Mutating a minibinder against human barrier-to-autointegration factor-like protein

Target sequence: MDNMSPRLRAFLSEPIGEKDVCWVDGISHELAINLVTKGINKAYILLGQFLLMHKNEAEFQRWLICCFGATECEAQQTSHCLKEWCACFL

Starting binder, 68 residues: VSEIYKKVEKALGKAFKKIEEKIADFYKGDEEAELYRLVLMLAYYVANTGKLSEEVEEAFDELREALA

Folding the sequences together gives this model.
Amino acid sequence: MDNMSPRLRAFLSEPIGEKDVCWVDGISHELAINLVTKGINKAYILLGQFLLMHKNEAEFQRWLICCFGATECEAQQTSHCLKEWCACFL
Amino acid sequence: VSEIYKKVEKALGKAFKKIEEKIADFYKGDEEAELYRLVLMLAYYVANTGKLSEEVEEAFDELREALA
Repeated sequence: MDNMSPRLRAFLSEPIGEKDVCWVDGISHELAINLVTKGINKAYILLGQFLLMHKNEAEFQRWLICCFGATECEAQQTSHCLKEWCACFL
Repeated sequence: VSEIYKKVEKALGKAFKKIEEKIADFYKGDEEAELYRLVLMLAYYVANTGKLSEEVEEAFDELREALA
């Protein structure tokens, strides 16, 4: 499927490890600043929140929008990225 | 809090101490901060190993309820 964004493809190509939060597809520069300001500077922290919410995309998206000012598009891209990672690696 | 701490310790096994040391400087000071630290420890483990065991899932469930 050639429609996958290059950023998503790169994120899925290896374990998350200690990658910065900006590696997660959907995390714009402005959203990344907001996340880092509140201590969420690593991709694994977003994974942890996603898992804490039982991989509930709607709840995760609302959290990103309400707490960090994500757009709906950014929230959807981010939750999709984490869901695909979980499907590939878990 | 002490029971969930033990569950996380069991779930992470030998990796627990090294991950705890790595996360130690996150969230300091109160009980809620300690719960979030445990979430981060589980997240780090899953992110680096790809292991979402039943024990890890149960620990996440208890943390979610404790933080609710």

The site centres on a target helix bearing Tyr44, Ile45, Leu47, Gly48, Leu51 and Leu52. Around it lie the target's Pro15 to Glu18 loop, His54, and the C-terminal Trp85, Phe89 and Leu90. The binder meets this surface with helix 3, supported by helices 2 and 4. All structures here are computer models, and all binding effects are predicted from them rather than measured.

Step 1. With Phe26→Glu + Ala43→Gly introduced, predicted affinity rises. Binder loop residue Phe26 only grazes target Asn41 and Ile45, and glutamate makes no lasting contact. In helix 3, Ala43 rests on target Tyr44, whereas glycine just brushes target Tyr44, Leu47 and Gly48. Binder Phe60 now reaches target Gly48. The contacts do not show which mutation helps. Both enter the working design.

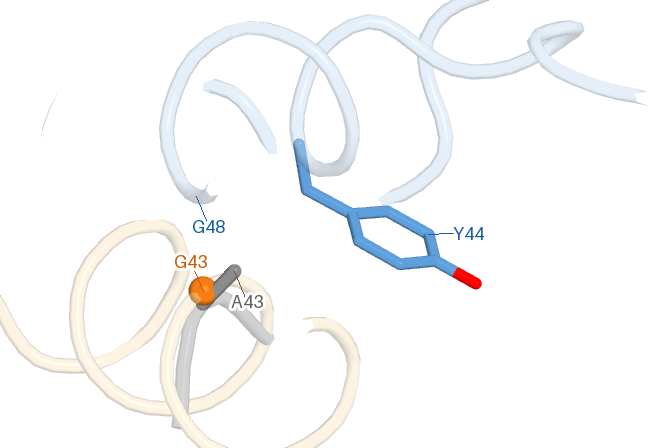
Ala43→Gly beside target Tyr44 and Gly48, with the old side chain gray, the new orange and target residues blue. Each close-up shows one of several predicted models, with close polar atoms joined by dashes; the description keeps to bonds found in a majority of the models.

Step 2. The short version for Val39→Gln + Gly43→Trp + Phe60→Gln: likely worse binding. Trp43 lies against target Ile45 and Gly48, but binder position 39 lets go of target Gly48 and Leu52. In helix 4, Gln60 keeps target Leu52 while losing Gly48 and Leu51. Polar amides probably suit this greasy patch poorly, and tryptophan may prop the helices apart. None is kept.

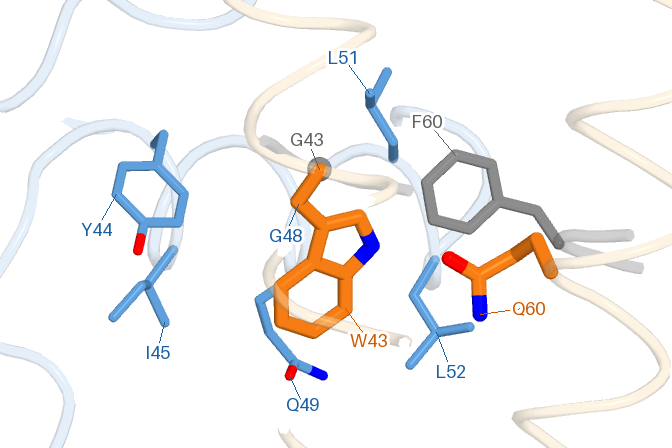
Gly43→Trp + Phe60→Gln along the target helix from Tyr44 to Leu52.

Step 3. The Phe16→Tyr + Leu40→Ala + Ala59→Leu variant's modelled grip is about as tight as before. Binder positions 16 and 59 stay off the target. In helix 3, Leu40 presses on target Ile45, while alanine only skims it and neighbouring Tyr44. Binder Tyr44 loses its hydrogen bond to target Glu18, with no evident net cost. The working design stands.

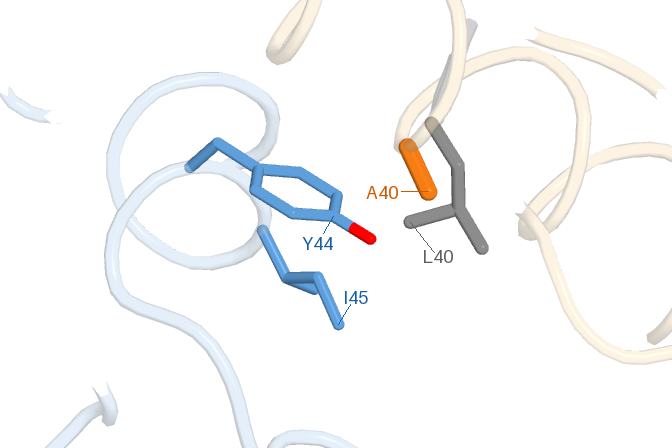
Leu40→Ala near target Tyr44 and Ile45.

Step 4, Lys22→Arg + Val39→Asn + Ala47→Trp: predicted binding slips slightly. Arg22 preserves helix 2's salt bridge to target Glu18. Binder Ala47 sits against target Ile16 and Tyr44; tryptophan reaches further, to target residues including Trp23 and Trp85, and hydrogen bonds to the target's Gly17 backbone. Asn39, however, loosens valine's contact with target Gly48 and Leu52, which may offset any gain. The set is dropped.

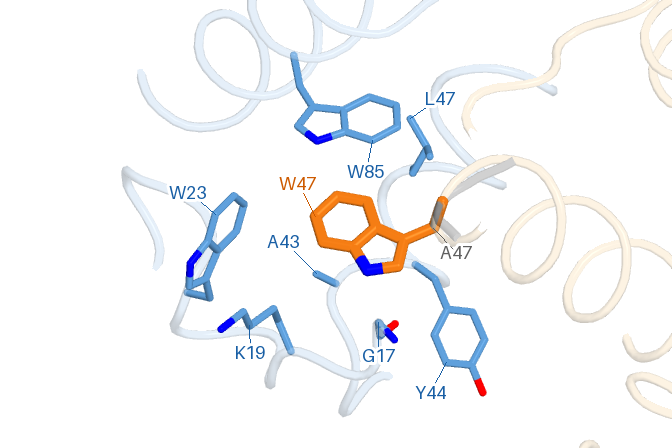
Ala47→Trp among target Gly17, Trp23, Tyr44 and Trp85, with the old binder laid onto the new pose.

Step 5. With Ala47→Trp + Leu52→Phe + Phe60→Met + Arg64→Gln, computed affinity falls. Trp47 again spreads widely, loop residue Phe52 adds target Lys55, and Met60 keeps phenylalanine's partners. In helix 4, neutral Gln64 forfeits arginine's salt bridge to target Glu59. That loss or a strained tryptophan could be responsible, but neither is isolated. Nothing carries forward.

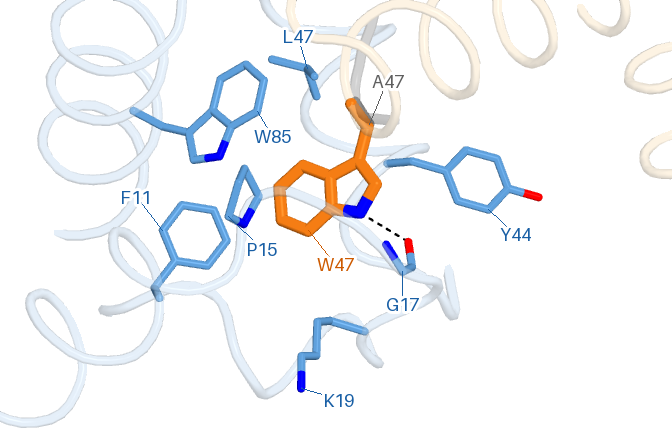
Ala47→Trp among target Phe11, Gly17, Lys19, Tyr44 and Trp85.

Step 6. In brief, Val1→Met + Leu40→Val + Val46→Ile + Asn48→Ile gives better predicted binding. Met1 stays clear of the target. In helix 3, Val40 covers target Tyr44 as well as Ile45, and Ile46 keeps valine's place against target Leu47, Leu51, Trp85 and Leu90. Ile48 settles on target Gly17, which asparagine hardly reached, and binder Ala47 gains a backbone-to-backbone hydrogen bond with that glycine. The helix may be seated more snugly. All four are kept.

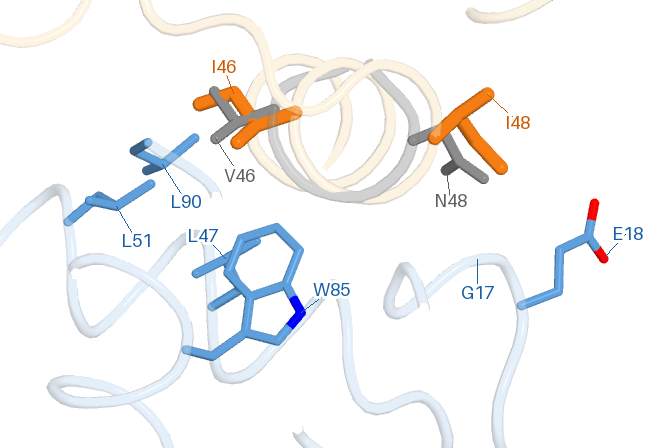
Val46→Ile + Asn48→Ile with target Gly17, Leu47, Leu51, Trp85 and Leu90.

Step 7. The Tyr36→Gln + Gly43→Phe variant's predicted grip is far looser, and no reliable bound arrangement emerges. Beforehand, binder Tyr36 in helix 3 only grazes target Gln49 and Leu52, while Gly43 faces target Tyr44, Leu47 and Gly48. A ring at 43 plausibly lacks room, echoing step 2, though losing the tyrosine could also matter. Both are discarded.

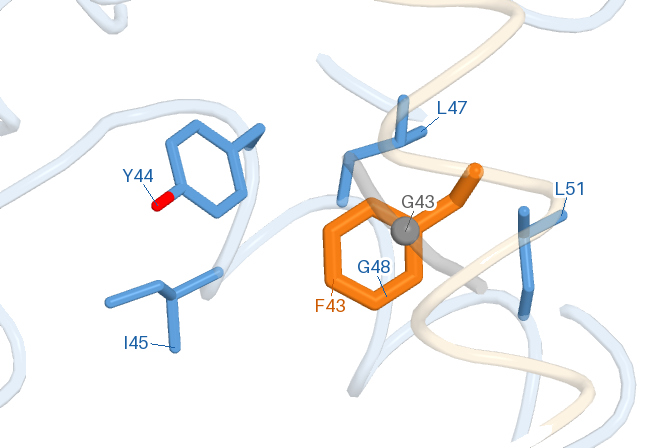
Gly43→Phe facing target Tyr44, Leu47 and Gly48.

Step 8, Glu9→Arg + Leu52→Tyr + Val56→Ile: modelled binding improves slightly. Binder positions 9 and 56 have no stable target partner before or after. In the loop following helix 3, Leu52 touches target Leu90, and tyrosine spans target Leu51 too. The broader ring is a plausible, unproven source of the gain. All three join the working design.

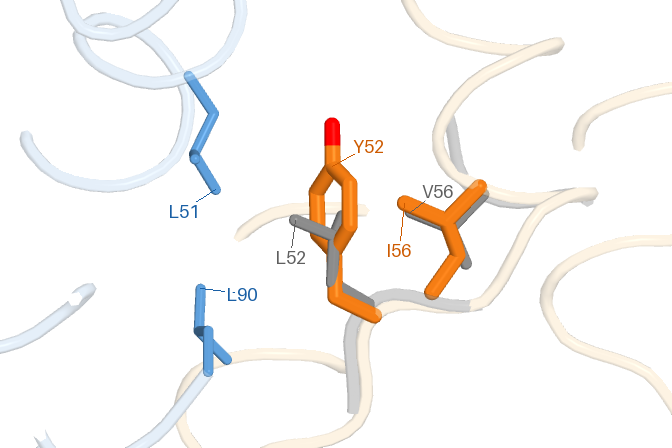
Leu52→Tyr + Val56→Ile with target Leu51 and Leu90.

Step 9. With Glu21→Lys + Glu32→Arg in place, predicted affinity drops. Neither position, in helices 2 and 3 respectively, holds the target with either charge. Yet binder Ile46 loses target Leu51, and binder Arg64 loses its hydrogen bond to target His54. The effect seems indirect, perhaps electrostatic. The glutamates stay.

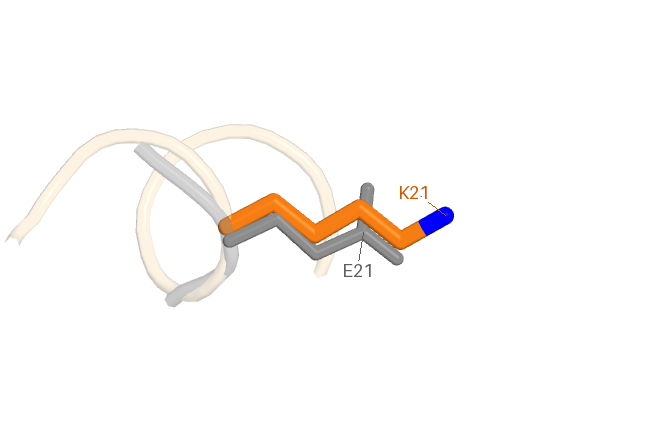
Glu21→Lys, with no target residue near enough to draw.

Step 10. The short version for Asp30→Ser + Gly50→Thr: slightly better binding is expected. Binder loop position 30 remains out of contact. Gly50, also in a loop, merely brushes target Phe89 and Leu90, whereas threonine nestles against target Pro15, Trp85 and Phe89. Its compact branch probably fills space among those rings. Both mutations are kept.

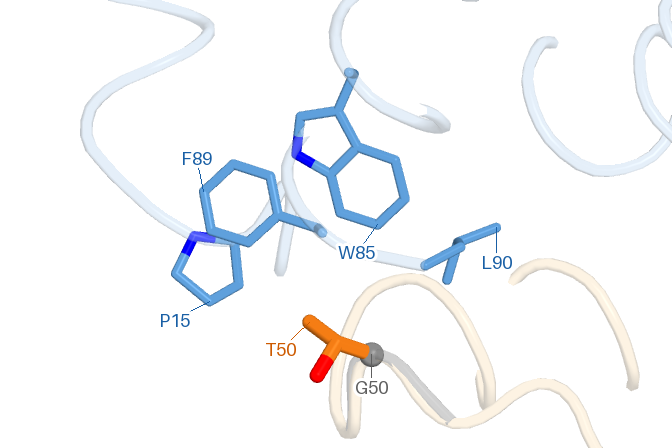
Gly50→Thr beside target Pro15, Trp85, Phe89 and Leu90.

Step 11. The Ile46→Val + Ile48→Asn variant's computed grip is essentially unchanged. Val46 loses target Trp85 but retains the target leucines, and Asn48 still lies on target Gly17. Undoing this half of step 6 costs little, hinting that Val40 contributed there or that later mutations compensate. The working design keeps both isoleucines.

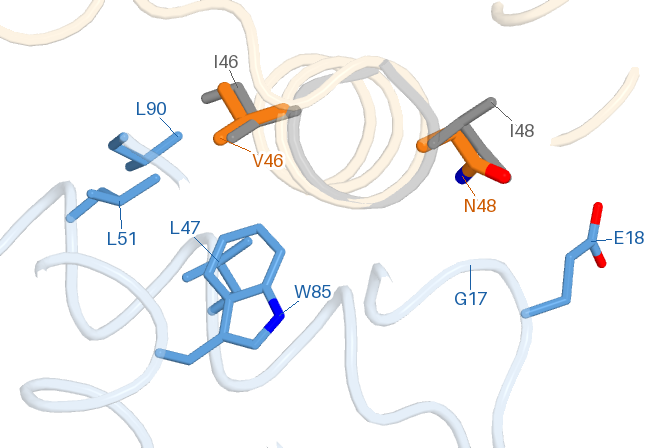
Ile46→Val + Ile48→Asn with target Gly17, Leu47, Leu51, Trp85 and Leu90.

Step 12, Val39→Ser + Thr50→Phe: predicted binding deteriorates. Ser39 holds target Leu52 but loses Gly48. Phe50 meets the same rings as threonine, while binder Ala47 loses target Tyr44 and its backbone bond to target Gly17. The larger residue may lift the end of helix 3, and once more a polar residue at 39 accompanies a decline. Neither is adopted.

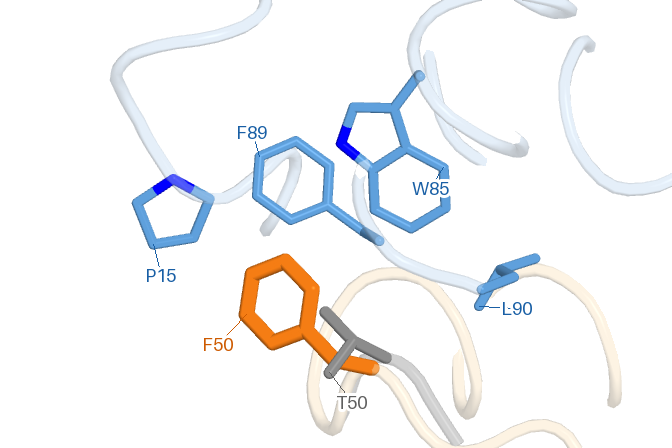
Thr50→Phe beside target Pro15, Trp85, Phe89 and Leu90.

Step 13. With Gly43→Ala + Ile46→Val, modelled affinity holds steady. Like glycine, alanine only skims target Tyr44, Leu47 and Gly48, while Val46 gives up target Leu51 and Trp85. A methyl group appears to fit at 43, so glycine need not explain the gain in step 1. The working design is unchanged.

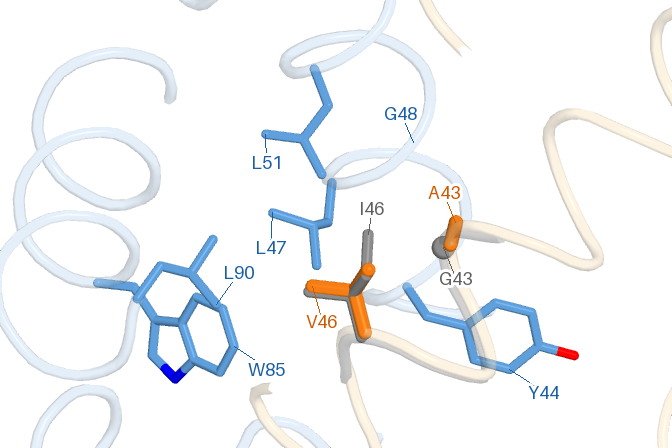
Gly43→Ala + Ile46→Val with target Tyr44, Leu47, Gly48, Leu51 and Trp85.

Step 14. In short, the prediction for Tyr5→Lys + Lys17→Asp is no real change. These positions in binder helices 1 and 2 make no persistent target contact in either form, which probably explains their tolerance. Neither mutation is retained.

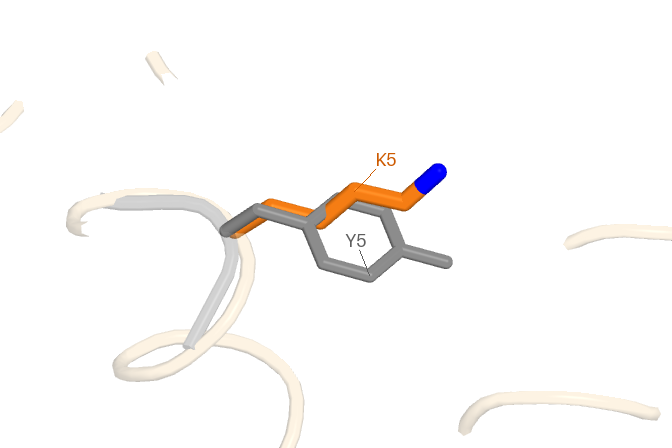
Tyr5→Lys, with no target residue close enough to show.

Step 15. The Ile23→Phe + Ala24→Lys variant's predicted grip is slightly tighter. At the end of helix 2, phenylalanine replaces isoleucine against target Tyr44, possibly benefiting from ring-to-ring contact. Lys24, like alanine, stays off the target. Binder Tyr36 also gains a hydrogen bond to target Gln49, so the cause is uncertain. Both carry forward.

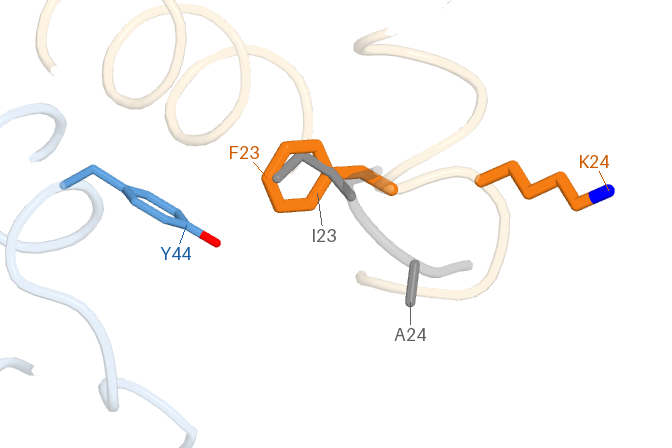
Ile23→Phe + Ala24→Lys near target Tyr44.

Step 16, Tyr36→Ile + Thr50→Pro: predicted binding deteriorates sharply, leaving no trustworthy model of the complex. Isoleucine cannot supply tyrosine's hydrogen bond to target Gln49, and proline may distort the loop that meets target Pro15, Trp85 and Phe89. Either could be responsible, and both are dropped.

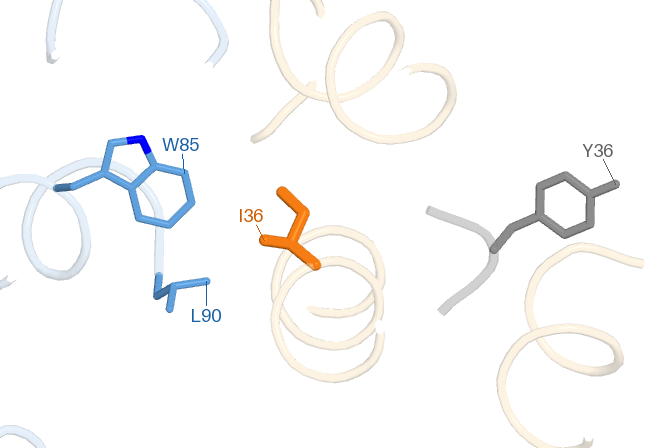
Tyr36→Ile with target Trp85 and Leu90, the old binder laid onto the new pose.

The best design comes from step 15, combines steps 1, 6, 8, 10 and 15, and is predicted to bind far better than the start: MSEIYKKVRKALGKAFKKIEEKFKDEYKGSEEAELYRLVVMLGYYIAITTKYSEEIEEAFDELREALA

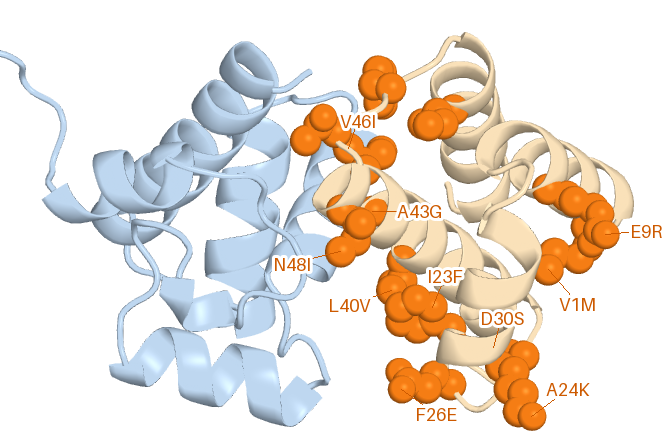
The whole final complex, target pale blue and binder pale orange, with side chains that differ from the start as orange spheres.

The predictions favor a compact, largely nonpolar face on binder helix 3: valine at 39 against target Gly48 and Leu52, an aliphatic residue at 40, glycine or alanine at 43, isoleucine or valine at 46, and alanine at 47 beside the target's Gly17 loop. Around it they favor Thr50 among the target's rings, and aromatic residues at 23, 52 and 60 over target Tyr44, Leu90, Leu51 and Leu52. At the polar rim, binder Lys22 and Tyr44 pair with target Glu18, binder Tyr36 with target Gln49, and binder Arg64 with target His54.

Because the mutations come in groups, what to avoid is inferred. Weaker predictions accompany polar residues at binder positions 39 or 60, large rings at 43, 47 or 50, proline at 50, loss of Arg64, and joint charge reversal at 21 and 32. Both of the steepest predicted declines involve replacing binder Tyr36.